The target is an HPr family phosphocarrier protein from a Clostridiaceae bacterium. Its binding site is largely helical, with exposed hydrophobic side chains flanked by charged residues and serine-containing loops.

Target sequence: MQRCQILLSSIERVKNFVRLVNQYPGQISIVSGPYVVDAKSIMGIFSLNLNEPVTVEMRDDVPAELMERLAPFSICQNNPDQQA

Starting nanobody, the first baseline: QVQLVESGGGSVQAGGSLRLSCAASGRTSSILLMAWFRQAPGKERENVAVIFTDLGTAYYAESVKGRFTISRDNAKNTVYLQMNSLKPEDTAVYYCAAVDEDRYGANIERLFDYWGQGTQVTVSS

In silico complex, binder last:
Amino acid sequence: MQRCQILLSSIERVKNFVRLVNQYPGQISIVSGPYVVDAKSIMGIFSLNLNEPVTVEMRDDVPAELMERLAPFSICQNNPDQQA
Amino acid sequence: QVQLVESGGGSVQAGGSLRLSCAASGRTSSILLMAWFRQAPGKERENVAVIFTDLGTAYYAESVKGRFTISRDNAKNTVYLQMNSLKPEDTAVYYCAAVDEDRYGANIERLFDYWGQGTQVTVSS
């Protein structure tokens, strides 16, 4: 499983993010505190508190290409993977 | 500075169809997102569908997917909700909503600053 922290603090960012993830197969989730929602569901995403960063979780069957295309939303570029 | 007026509500038997309209006026060129909400008696208001004004991309609540279609006529600044295969549980007051600022809210309902007065839809069995 791959993880990336993103910031979706505007309508335009949510729009572009959902459009992007819907291009890919596999299970993609967003985690915000105790909440887990389907990243492909804009209704679910809008139910979260998006003023703070949220975590995208991508199962192993999600193409690795998506991680690179999340760069415009990502905040993990400036904070290397803390698991390493 | 945006006014929204819904129309098209009414009574219909289960299995029937209705088409709701939401006419927007005022400073409509800045509208980013429009939506339909509904509220049945004794229940919380829920989002039914949303449409982005740039490309017309639409999203739906699971309970209405395949039955309802949201669309927009850019020339008239009007949003429609085509409701097919209506069920008694679709009975509610339907509200049109819009937002013209690219901002974040705590949930989808709080994103919207502009609201219509609502139109009643009643589906009898």

Numbering is sequential along each chain. All structures and binding effects here are computed predictions, not measurements.

Initially, the nanobody's CDR2 lies against target Ile11, Lys15, Val18, Ile42 and Met43. Its CDR3 reaches target Ile11, Glu12, Phe46 and the adjoining loops.

## Design 1: Arg103 and Ala106

p.Arg103Ala + p.Ala106Gln seems to diminish predicted affinity sharply. Both CDR3 residues originally only graze the target, Arg103 near Ser9 to Ile11 and Ala106 near Leu48 and Asn49. The mutant has no reliable pose, a loss these light contacts do not explain.

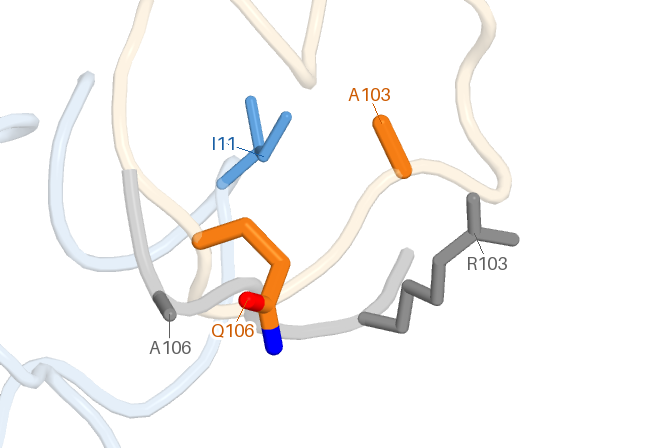
The p.Arg103Ala + p.Ala106Gln site beside target Ile11, with old side chains gray, new ones orange and target residues blue. Only one of the repeated predictions is pictured each time, with dashes for its possible hydrogen bonds; the text counts only contacts that most of the models share.

## Design 2: Tyr104

With p.Tyr104Lys, predicted binding weakens. The CDR3 tyrosine rests against target Ser9, Asn49, Leu50 and Asn51 and hydrogen-bonds to the Leu48 backbone. Lysine yields no dependable pose, perhaps because its charge suits this uncharged patch poorly.

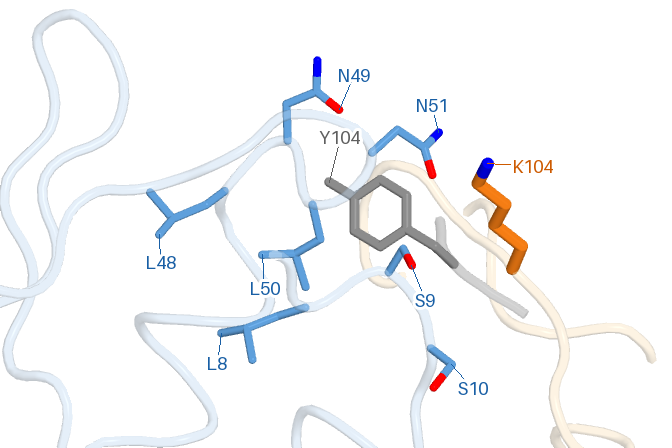
p.Tyr104Lys among target Leu8 to Ser10 and Leu48 to Asn51.

## Design 3: Tyr59

The computed outcome of p.Tyr59Asp is a much more stable complex. In CDR2, tyrosine lies against target Val18 and Ile42. Aspartate instead nestles against target Ser41, Ile42 and Met43, hydrogen-bonding to the serine and to the backbone of the other two. A short carboxylate is well suited to capping exposed amides at the start of a helix, which probably explains the gain.

Binder Val50 and Thr57 also reach target Ile42, while Phe52 trades target Ile11 for Val14. This becomes the baseline.

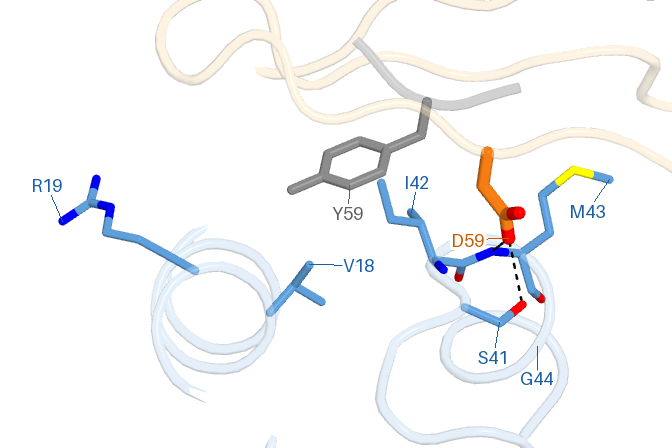
p.Tyr59Asp with target Val18, Arg19 and Ser41 to Gly44.

## Design 4: Phe52 and Asp59

p.Phe52Trp + p.Asp59Tyr seems to diminish modelled affinity greatly. Tryptophan keeps target Lys15 and Ile42 but exchanges Val14 for Ile11, and tyrosine forfeits the aspartate's hydrogen bonds. The pose shifts, and binder Val50 loses target Ile42 and Met43. Undoing design 3 could account for the decline, so tryptophan's own effect is uncertain.

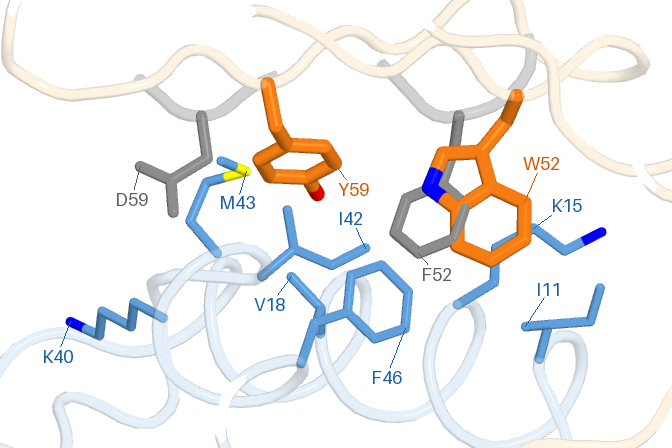
p.Phe52Trp + p.Asp59Tyr with target residues including Ile11, Lys15, Val18, Ile42 and Met43.

## Design 5: Asp102

With p.Asp102Val, modelled binding weakens. The CDR3 aspartate hydrogen-bonds to target Ser10 and the backbone of Ile11 and Glu12. Valine's side chain cannot accept hydrogen bonds and finds no stable contact, which likely costs the loop an anchor.

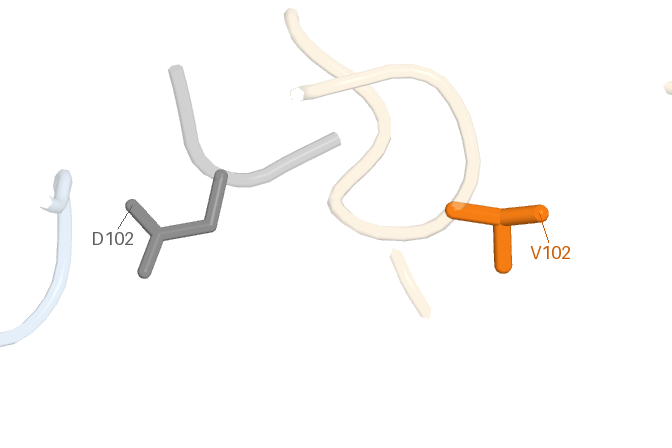
p.Asp102Val, with the old binder overlaid on the new pose and no target residue near enough to draw.

## Design 6: Leu55 and Tyr104

The predicted outcome of p.Leu55Gly + p.Tyr104Gln is essentially unchanged stability. Glutamine preserves tyrosine's contacts with target Ser9 and Leu50, suggesting that the ring is dispensable. Glycine gives up the CDR2 leucine's contacts with target Lys15 and Arg19, but a new salt bridge from binder Asp54 to Arg19 may compensate. Neither mutation is kept.

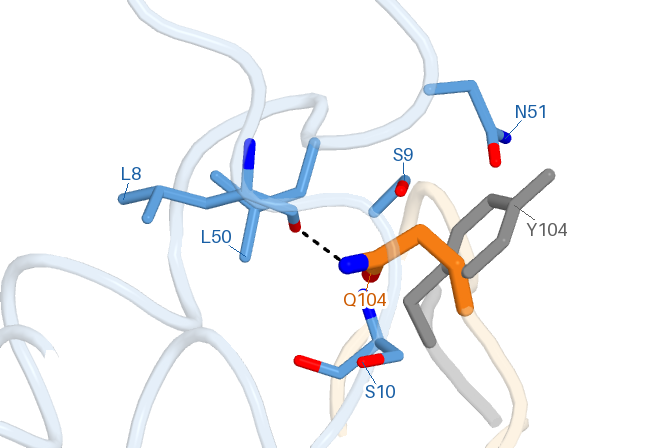
p.Tyr104Gln beside target Leu8 to Ser10, Leu50 and Asn51.

## Design 7: Gly105 and Ala106

p.Gly105Ala + p.Ala106Gln seems to enhance predicted affinity. Glycine only skims target Leu48, whereas alanine's methyl group settles against target Phe46 and Leu50. Residue 106 remains peripheral, brushing Phe46. The new hydrophobic contact is a plausible cause, though neither mutation is tested alone. Both enter the baseline.

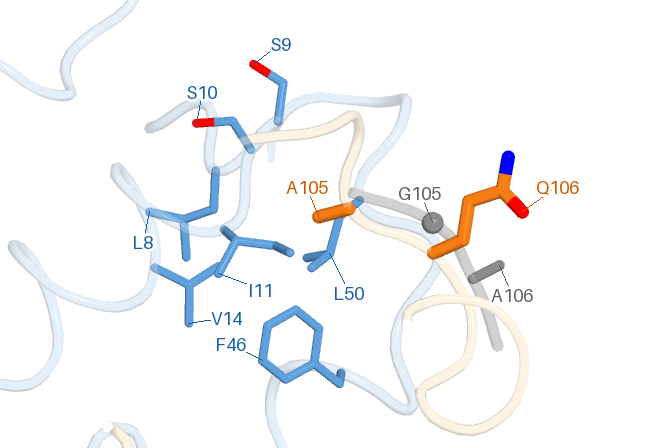
p.Gly105Ala + p.Ala106Gln near target Ile11, Phe46 and Leu50, with the old binder overlaid on the new pose.

## Design 8: Arg103

With p.Arg103His, predicted binding holds steady. Both residues hydrogen-bond to target Ile11 backbone to backbone, so the side chain appears to matter little in this exchange. Binder Tyr104 gains a hydrogen bond to the target Leu50 backbone without evident benefit, and the baseline stands.

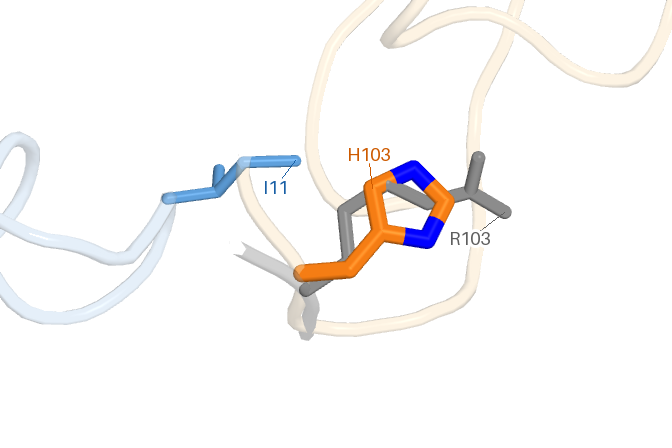
p.Arg103His beside target Ile11.

## Design 9: Leu33 and Ile108

The computed outcome of p.Leu33Ser + p.Ile108Thr is a less stable complex. Leu33 in CDR1 and Ile108 in CDR3 both press on target Phe46. Serine scarcely reaches it, and threonine hydrogen-bonds to target Asn51 instead. That polar contact apparently cannot replace hydrophobic cover for the ring.

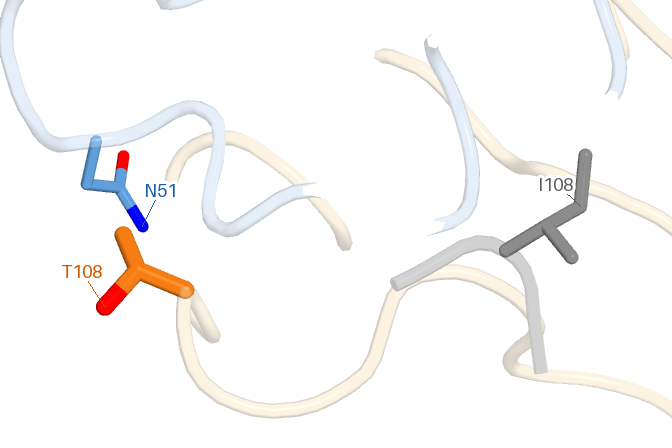
p.Ile108Thr near target Asn51, with the old binder overlaid on the new pose.

## Design 10: Arg103 and Tyr104

p.Arg103Gly + p.Tyr104Ala seems to enhance modelled affinity. Arginine's backbone bond to target Ile11 and tyrosine's contact with target Asn51 disappear, and both replacements merely brush Ile11. Binder Asp102 also loses its hydrogen bonds.

In exchange, binder Phe52 and Thr57 gain target Val18, and Ile108 gains target Met43. A less bulky CDR3 may let the hydrophobic surfaces seat more closely. The pair joins the baseline.

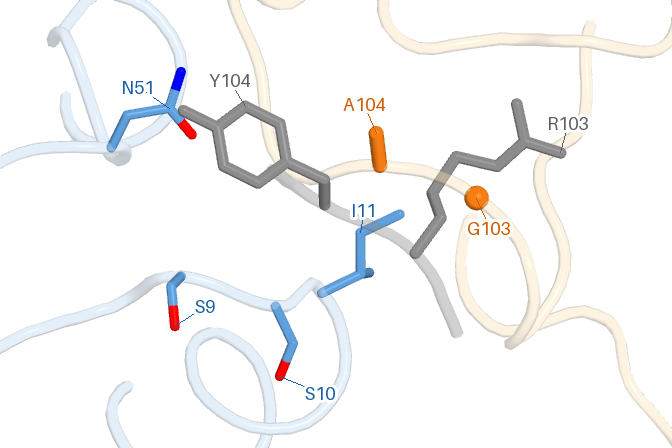
p.Arg103Gly + p.Tyr104Ala with target Ser9 to Ile11 and Asn51.

## Design 11: Gly103 and Ala105

With p.Gly103Pro + p.Ala105Arg, predicted binding weakens. Proline, like glycine, hardly engages the target. Alanine fits against target Ser9, Ser10 and Leu50, but arginine holds no lasting contact, and binder Ile108 loses its backbone bond to target Phe46. Arginine may be too large, or proline may distort the loop.

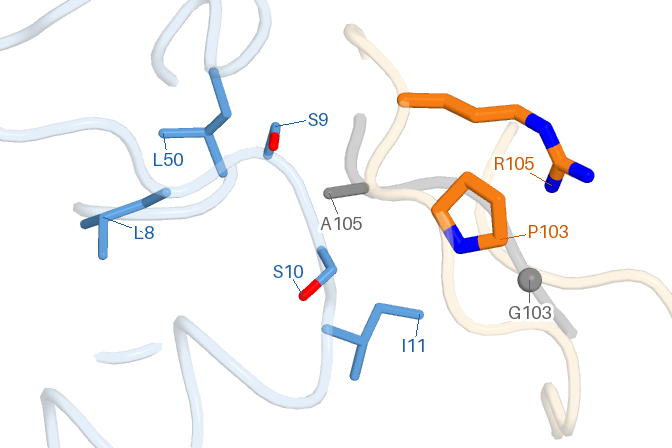
p.Gly103Pro + p.Ala105Arg with target Leu8 to Ile11 and Leu50.

## Design 12: Gly103 and Asn107

The predicted outcome of p.Gly103Asp + p.Asn107Lys is a destabilized complex. Aspartate remains marginal near target Ile11, and lysine loses asparagine's light touch on target Phe46 and Ser47. The cost may be indirect: binder Phe52 and Thr57 leave target Val18, and binder Asp54 approaches the like-charged target Glu12.

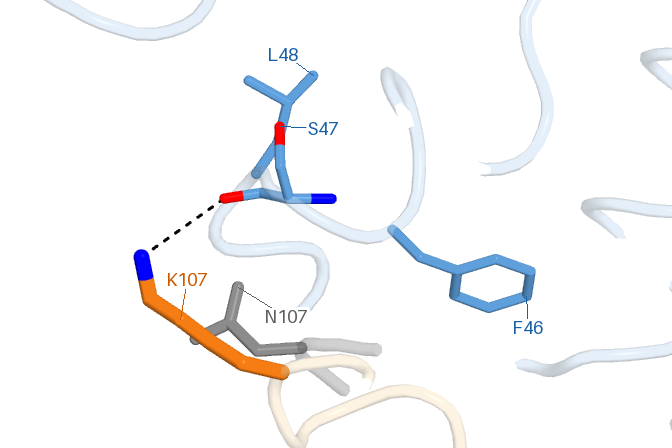
p.Asn107Lys beside target Phe46, Ser47 and Leu48.

## Design 13: Asp54 and Leu55

p.Asp54Pro + p.Leu55Ser seems to diminish predicted affinity markedly. In CDR2, aspartate forms a salt bridge with target Lys15, and leucine lies along target Lys15 and Arg19. Neither replacement maintains contact. Since design 6 tolerates losing the leucine, the missing charge or proline's rigidity is the likelier cause.

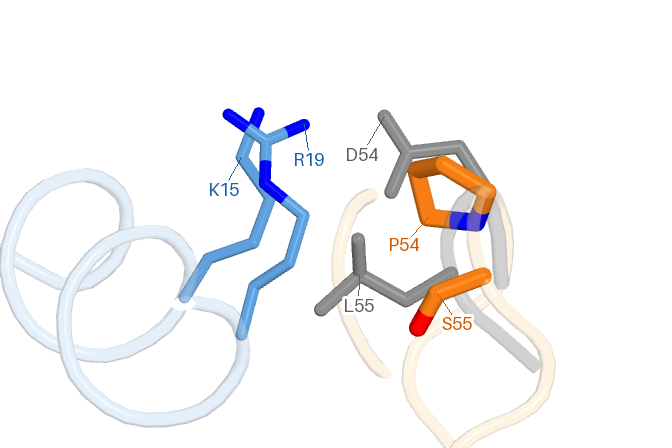
p.Asp54Pro + p.Leu55Ser with target Lys15 and Arg19.

## Design 14: Phe52 and Leu111

With p.Phe52Met + p.Leu111Phe, modelled binding weakens greatly. Phe52 spans target Val14, Lys15, Val18 and Ile42, while CDR3's Leu111 meets target Ile11 and Phe46. No trustworthy pose emerges. Both replacements are hydrophobic, suggesting that shape matters at one or both positions.

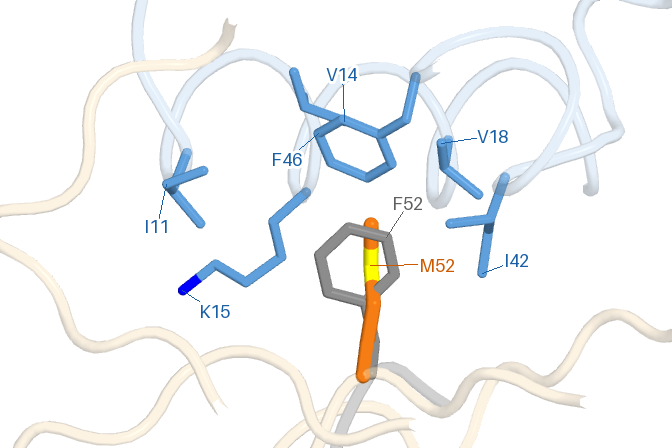
p.Phe52Met among target Ile11, Val14, Lys15, Val18, Ile42 and Phe46.

## Design 15: Phe52 and Leu111

The computed outcome of p.Phe52Asn + p.Leu111Met is a far less stable complex, again without a reliable pose. Small, polar asparagine is probably a poor substitute for a ring on the target's hydrophobic patch, though methionine may share the blame.

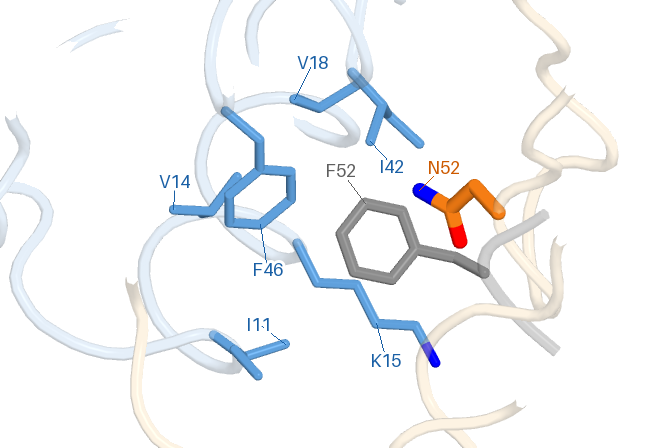
p.Phe52Asn among target Ile11, Val14, Lys15, Val18, Ile42 and Phe46.

## Design 16: Asp59 and Ala104

p.Asp59Tyr + p.Ala104Lys seems to diminish predicted affinity severely. The design gives up the aspartate that bonds to target Ser41 through Met43 and puts a charge where alanine grazes target Ile11. No credible pose results, consistent with designs 2 and 3, in which Lys104 and Tyr59 each fare worse than the alternative.

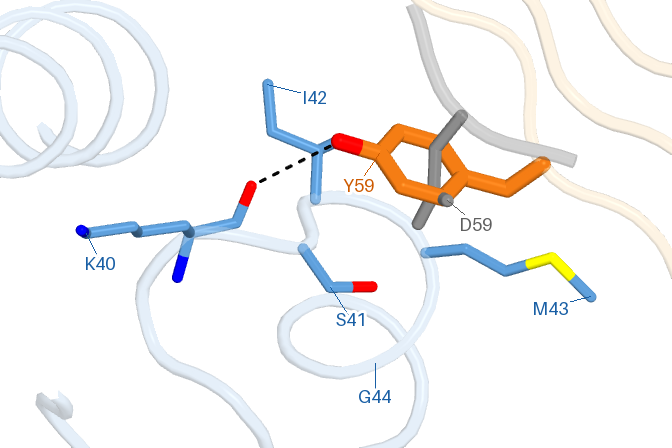
p.Asp59Tyr beside target Lys40 to Gly44.

## The resulting nanobody

Design 10 is the best overall, carrying p.Tyr59Asp + p.Arg103Gly + p.Tyr104Ala + p.Gly105Ala + p.Ala106Gln. Its interface is confidently modelled, and its predicted binding is far better than the start's.

Final sequence: QVQLVESGGGSVQAGGSLRLSCAASGRTSSILLMAWFRQAPGKERENVAVIFTDLGTADYAESVKGRFTISRDNAKNTVYLQMNSLKPEDTAVYYCAAVDEDGAAQNIERLFDYWGQGTQVTVSS

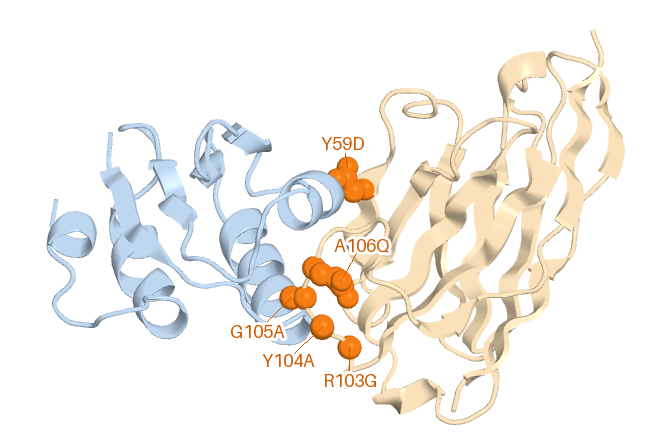
The whole final complex, target pale blue and binder pale orange, with side chains that differ from the start as orange spheres.

## What the target wants

The predictions most clearly favor aspartate at binder position 59, hydrogen-bonding to target Ser41 and the Ile42 and Met43 backbone. Paired mutations also support Phe52 on the patch around target Val18, Asp54 opposite target Lys15, and the aliphatic Leu33, Ile108 and Leu111 around target Phe46. At binder positions 103 to 105, the small Gly-Ala-Ala stretch fares best.

The predictions disfavor tyrosine at binder position 59, lysine at 104 and, while Asp102 is hydrogen-bonded, valine in its place. Less certainly, they argue against arginine at 105, proline at 54 and polar replacements for the binder's central hydrophobic residues.